# Editing a minibinder against a bacterial HU protein

The target was a bacterial HU family DNA-binding protein.

Target sequence: MTSKHLIECVAVKVGLTRKAAEEAVKATFSIMAEALAAKEEVTIANFGKFAVKTRAARTTRNPATGAIIESPEKDVVKFKASKVLLDSAN

Starting design: MDEDEIELVLLMAFAAMLLERMIEEAEKKDDDEVEDLMETAEEAMEVFSKFLRKMLKSADGETRELVRAALSINQEAQEEVKRKKEKS

Here is the predicted structure of the unmutated complex.
């Protein structure tokens, strides 16, 4: 698991057992992943937001058949960093 | 580092993993959203990288280990997204 050190740090900082910290981390990840899959915005103060933006319709061509393929207008996820985050990074 | 900065570091590690997972799920569905998600991931991960590198310069003791872990997660995600774009 790529987040083992993250889980250990969370457990120490919050005063949880490692098992409880792992469960909290996994639940948070699942809840956020489900929200974004449903195209719901996720806003976290001082960090940023996963916004839902409309991408314009576009037309492509199937290279095998030459048929015109229309990709309709679509909602896509974008990340917008907060001003606090951007100022801290620069 | 103060508690707010620690929270941001943790959130960046989460966000990097989440974005990578979203790209993988879109790839499985052969969804044309993959390209949009890769662009989003690149933009976000670049911001995270700048913040984490800055924090690493000033972090000490226990917080330095946390920042290193988050930076490693973010860097691996950046490399994976880059590899996927080169293949697409």

All structures and outcomes here are model predictions, untested by experiment.

## 1. F14→L/L18→F

In a word, the prediction for F14→L/L18→F was "better". Both edits lay in the binder's first helix. The smaller L14 kept target L6 and traded T28 and F29 for V25. F18 retained the leucine's contacts with target F29, M32, A33 and L36 and also reached F50. The ring may have filled this hydrophobic patch more completely, though neither edit was tried alone. The mutant became the current lead.

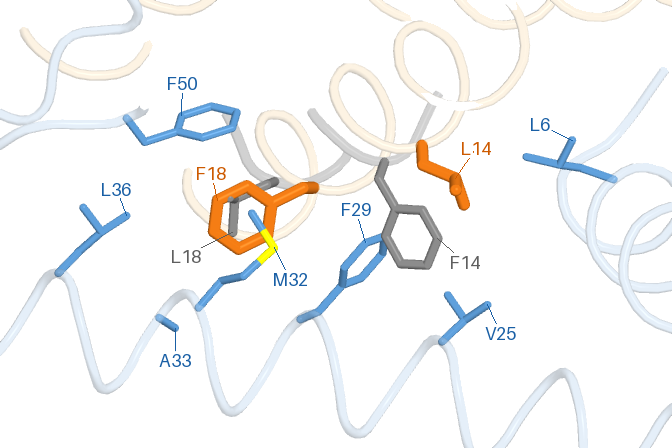
F14→L and L18→F near target L6, V25, F29 and F50, with old side chains gray, new ones orange and target residues blue. Each close-up shows one of several predicted models, with close polar atoms joined by dashes; the text follows the consensus of the predictions, so the two can differ.

## 2. L11→I/E20→L

For L11→I/E20→L, the computed call was no real difference. Isoleucine, as hydrophobic as leucine and similar in size, lay against the same target residues, I44 and F47. Binder position 20 had no lasting contact with the target in either form. Neither edit was kept.

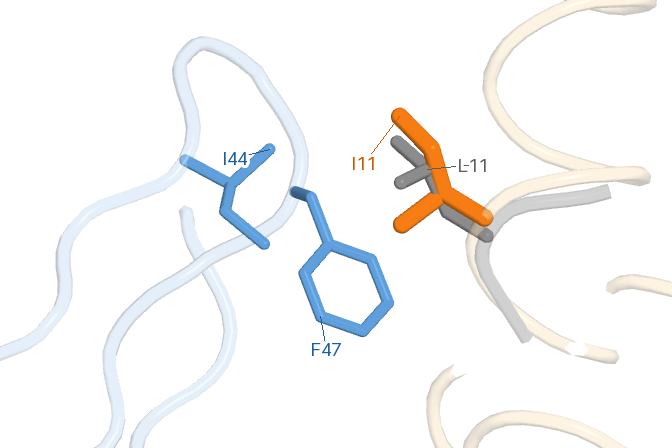
L11→I beside target I44 and F47.

## 3. L14→I/K54→E

Against the target, L14→I/K54→E made for a worse predicted binder. I14 kept target L6 but exchanged V25 for F29. In the binder's second helix, K54 had hydrogen-bonded to the backbone of target S88 and N90, whereas glutamate only grazed S88. A carboxylate cannot donate hydrogen bonds to backbone carbonyls, which may explain the decline, although I14 could have contributed. The current lead stayed.

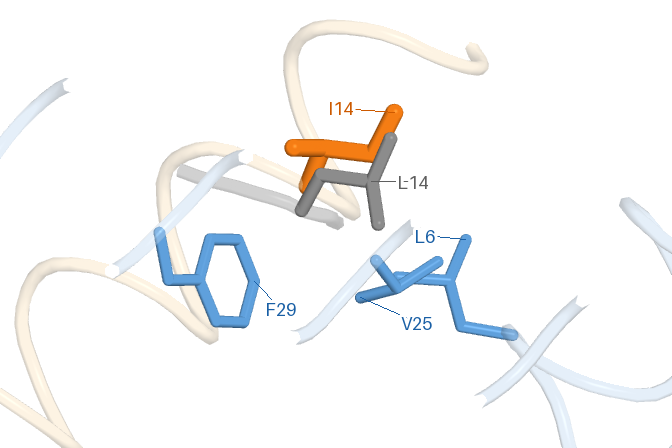
L14→I with target L6, V25 and F29.

## 4. L11→I/T63→D

If tested, L11→I/T63→D would be expected to come out about level with the current lead. I11 again touched target I44 and F47. In the binder's third helix, T63 had made no consistent contact, while aspartate formed a salt bridge with target K13. The new charge pair brought no evident benefit, and both edits were dropped.

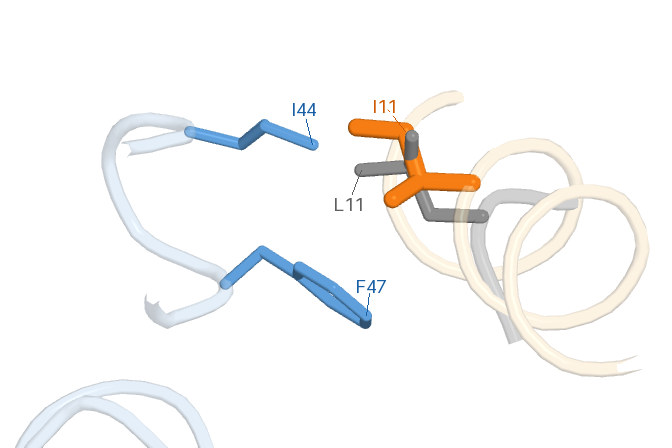
L11→I next to target I44 and F47.

## 5. L14→Q/F18→W/F51→V

Summed up briefly, L14→Q/F18→W/F51→V was predicted to be far worse. Q14 lost target L6 and V25, leaving a polar amide against F29. The bulkier W18 kept most of the phenylalanine's partners but lost target A33. In the second helix, V51 still met target S88 and A89 and added L85. Polarity at 14 or crowding at 18 could have been costly, but the effects could not be separated. The mutant was discarded.

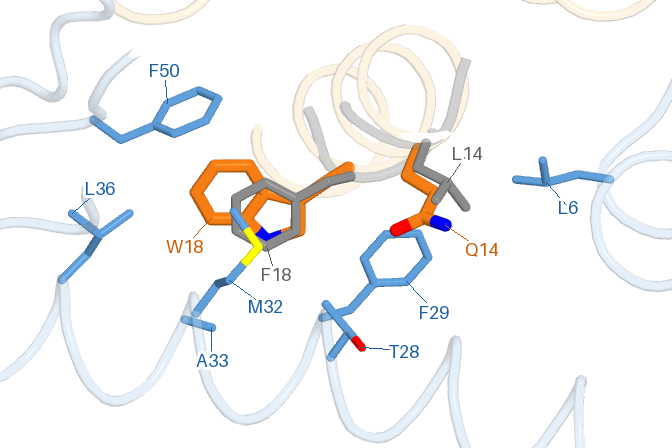
L14→Q and F18→W near target L6, F29, M32, L36 and F50.

## 6. L11→Q/L19→Y

The predicted verdict on L11→Q/L19→Y was far worse. In the current lead, L11 rested against target I44 and F47, and L19 against F50. The model could not place the mutant reliably, so its contacts were unknown. Both edits brought polar groups to hydrophobic sites, where burying them without hydrogen-bond partners would plausibly be costly. Both leucines stayed.

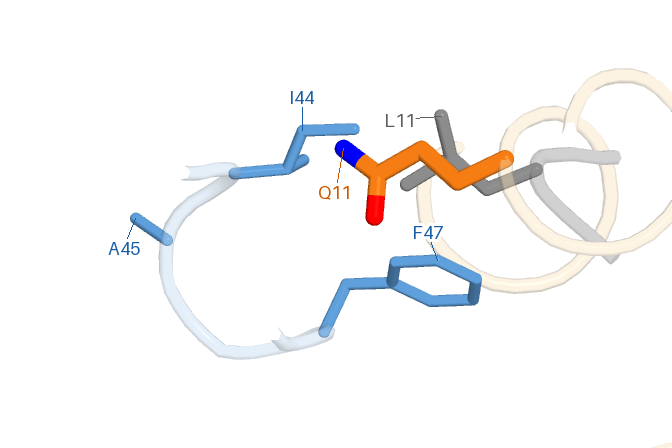
L11→Q with target I44, A45 and F47.

## 7. L11→I/A15→M

L11→I/A15→M gave a binder with essentially unchanged predicted binding. In the first helix, A15 had touched only target F47, while the longer methionine also reached M32 and F50. I11 held target F47 but lost I44. A gain and a loss may have offset each other, and the current lead stood.

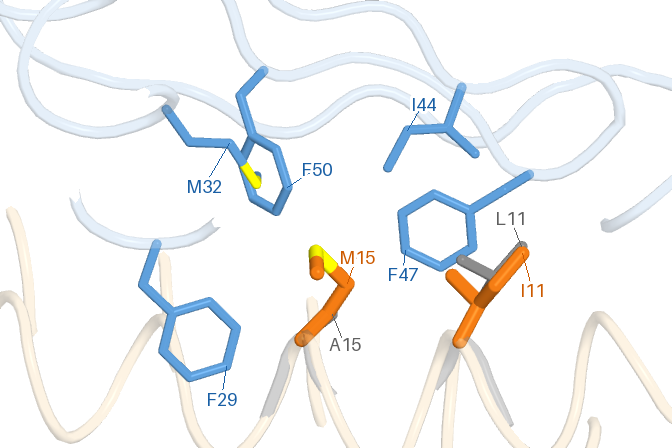
L11→I and A15→M among target M32, I44, F47 and F50.

## 8. L8→M/A15→M/S88→Q

In a test, L8→M/A15→M/S88→Q would be expected to finish ahead of the current lead. M15 again extended from target F47 to M32 and F50, this time with L11 intact. Binder position 8 shifted from target F47 to V84 and L85, while the binder's last residue, 88, made no lasting contact before or after. The flexible methionines probably covered more hydrophobic surface, though their shares were unresolved. All three edits were carried forward.

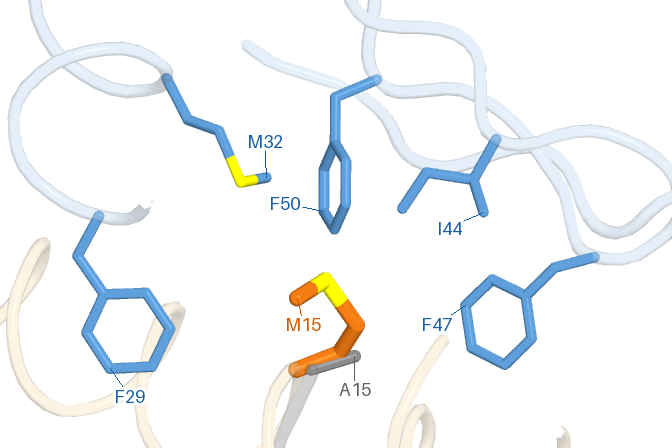
A15→M near target M32, F47 and F50.

## 9. E43→Q/A44→Q/K54→E

Put briefly, the prediction for E43→Q/A44→Q/K54→E was much worse. In the binder's second helix, E43 had formed a salt bridge with target K78, A44 had sat against F79, and K54 had hydrogen-bonded to the backbone of S88 and N90. No dependable bound arrangement emerged for the mutant. K54→E had now featured in two setbacks, but a large polar residue beside target F79 was also a plausible cause. Nothing was kept.

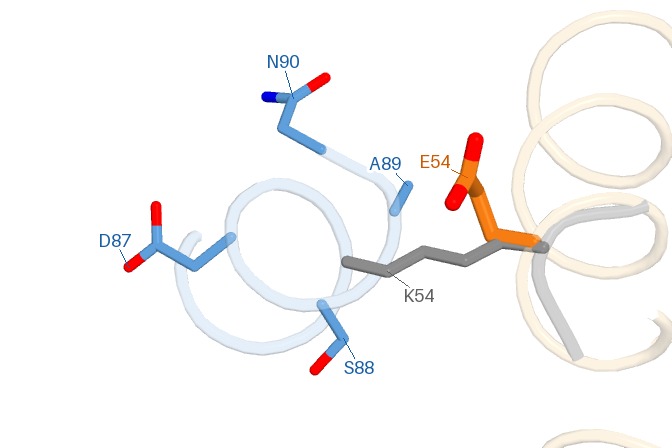
K54→E near target S88, A89 and N90, with the mutant laid onto the earlier design's pose.

## 10. D4→M/M12→A

On D4→M/M12→A, the computed call was better. Near the start of the first helix, D4 had made no regular contact, whereas methionine met target N46. A12 kept target F47 but gave up L85, which binder V47 and F48 now touched, and binder M8 gained target F47. Trimming position 12 may have let its neighbours settle closer, although M4 could equally have helped. This mutant became the current lead.

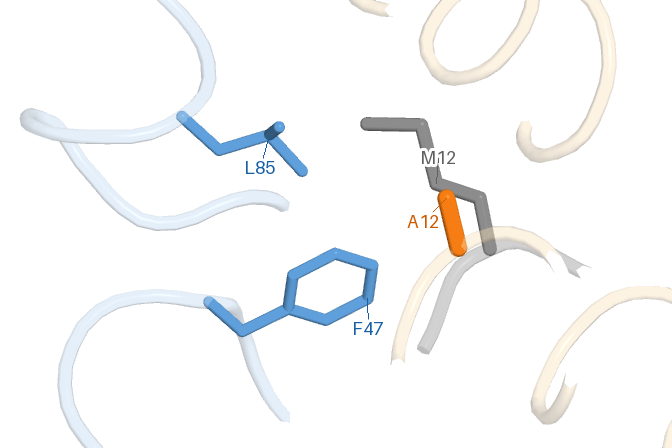
M12→A with target F47 and L85.

## 11. L10→M/V47→I/T63→D

L10→M/V47→I/T63→D left predicted binding about where it was. Binder L10 had only brushed the target, while methionine rested against target V10. In the second helix, I47 added target A81 and L86 to the valine's contact with L85. D63 formed no persistent salt bridge this time. The contacts did not explain why the extra packing brought no gain, and the edits were set aside.

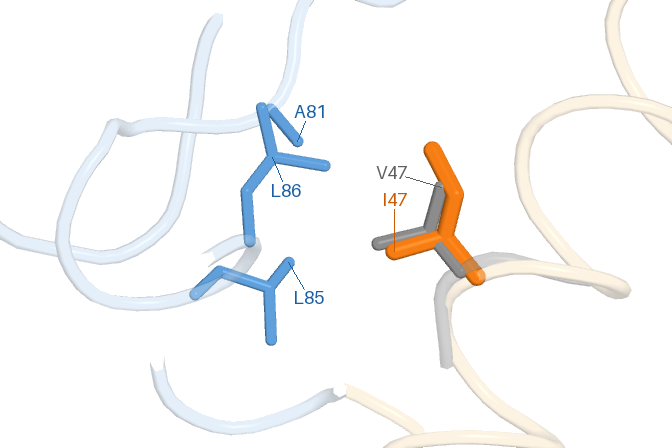
V47→I beside target A81, L85 and L86.

## 12. L14→M/F18→S

If tested, L14→M/F18→S would be expected to fall far behind the current lead. M14 stayed hydrophobic, keeping target L6 and F29 and exchanging V25 for T28. S18 merely skimmed target F29, losing the ring's contacts with M32, A33, L36 and F50. Vacating that patch was the likelier cause, though it was not isolated. The current lead was retained.

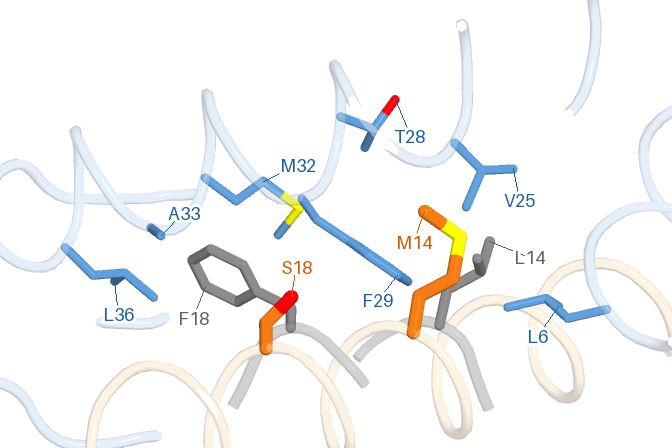
L14→M and F18→S near target L6, F29, M32, A33 and L36.

## 13. L10→I/A13→G/F48→W

In one word, L10→I/A13→G/F48→W was predicted to be better. Binder position 10 stayed at the margin of the interface, and glycine at 13 loosened a contact with target L6. In the second helix, W48 kept target F47 and F79 and traded L85 for F50. The broad indole may have suited this cluster of phenylalanines, but binder M17, E43 and K50 also gained contacts, so the credit was uncertain. The mutant became the current lead.

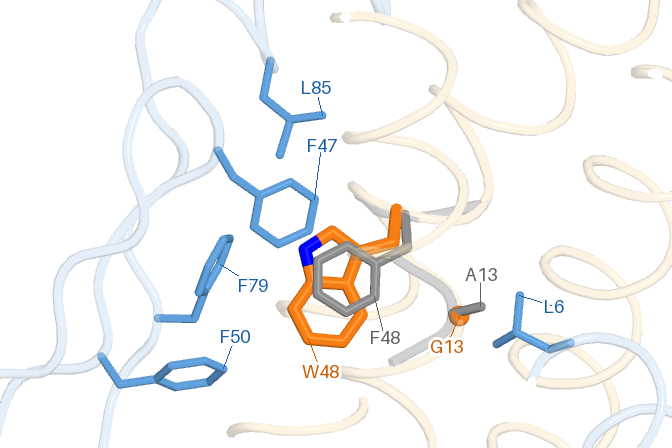
F48→W and A13→G with target L6, F47, F50, F79 and L85.

## 14. L11→I/M22→Q

For L11→I/M22→Q, the model's call was little difference. I11 preserved the contacts with target I44 and F47. Further along the first helix, M22 had touched target L36, while glutamine made only glancing contact with A33. The methionine's contact therefore seemed dispensable. Neither edit was adopted.

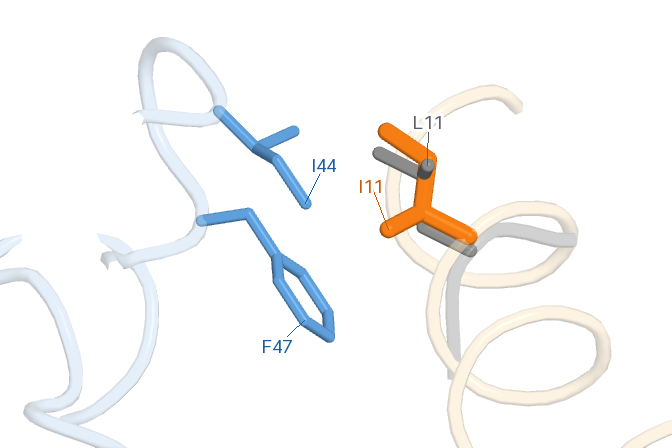
L11→I alongside target I44 and F47.

## 15. R21→H/E43→S/W48→Y

Against the target, R21→H/E43→S/W48→Y made for a roughly unchanged binder in the prediction. H21 stayed against target F29 but lost the arginine's hydrogen bond to S30, and S43 gave up the salt bridge with target K78. Y48 kept target F47 and F79, swapping F50 for L85. This suggested that those polar links were not essential and that another large aromatic could serve at 48. The current lead stayed.

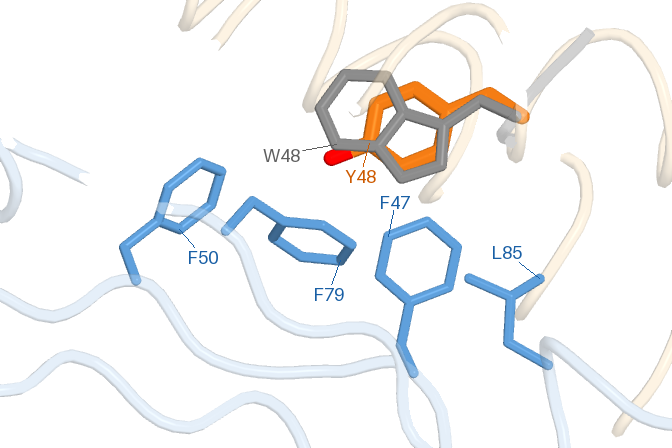
W48→Y among target F47, F50, F79 and L85.

## 16. M17→L/M22→D/M55→F

In a test, M17→L/M22→D/M55→F would be expected to trail the current lead. The shorter L17 kept target F29 but lost S3 and I7. D22 lost target L36 and hardly reached A33, while F55, in the second helix, firmed up a faint contact with target S88. Since glutamine had been tolerated at 22, a charge near the hydrophobic patch or the reduced reach at 17 seemed likelier causes than losing L36. The edits were dropped.

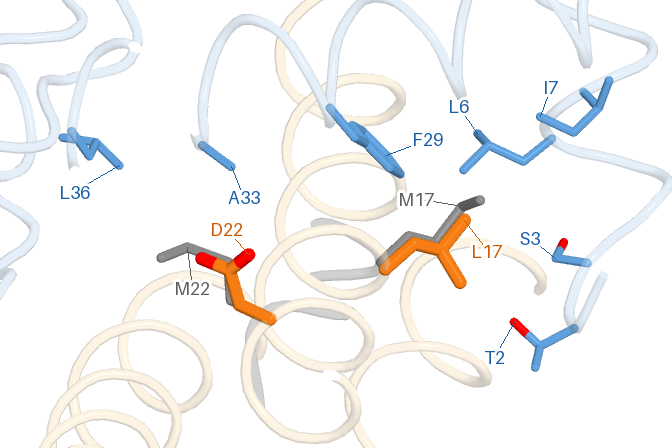
M17→L and M22→D near target S3, I7, F29, A33 and L36.

## The final design

Mutant 13 was the best overall, with a confidently modelled interface and far better predicted binding than the start. It carried D4→M/L8→M/L10→I/M12→A/A13→G/F14→L/A15→M/L18→F/F48→W/S88→Q.

Final sequence: MDEMEIEMVILAGLMAMFLERMIEEAEKKDDDEVEDLMETAEEAMEVWSKFLRKMLKSADGETRELVRAALSINQEAQEEVKRKKEKQ

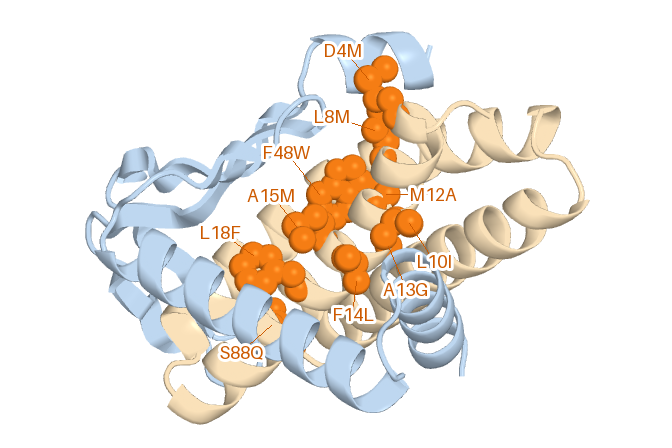
The final complex, with the target pale blue, the binder pale orange and side chains that differ from the start as orange spheres.

## What this target wants

The predictions favored hydrophobic coverage of target F29, F47, F50 and F79. In the binder's first helix, that meant leucine or isoleucine at 11, leucine at 14 and 19, phenylalanine at 18, methionine at 8, 15 and 17, and a small residue at 12. In the second helix, they favored alanine at 44, tryptophan or tyrosine at 48, and lysine at 54 to reach the target's C-terminal backbone.

The predictions disfavored mutants with polar residues at binder positions 11, 14, 18, 19 or 44, or acidic ones at 22 or 54, while salt bridges from 43 and 63 appeared to matter little. Because edits always came in groups, each single-position preference remained an inference.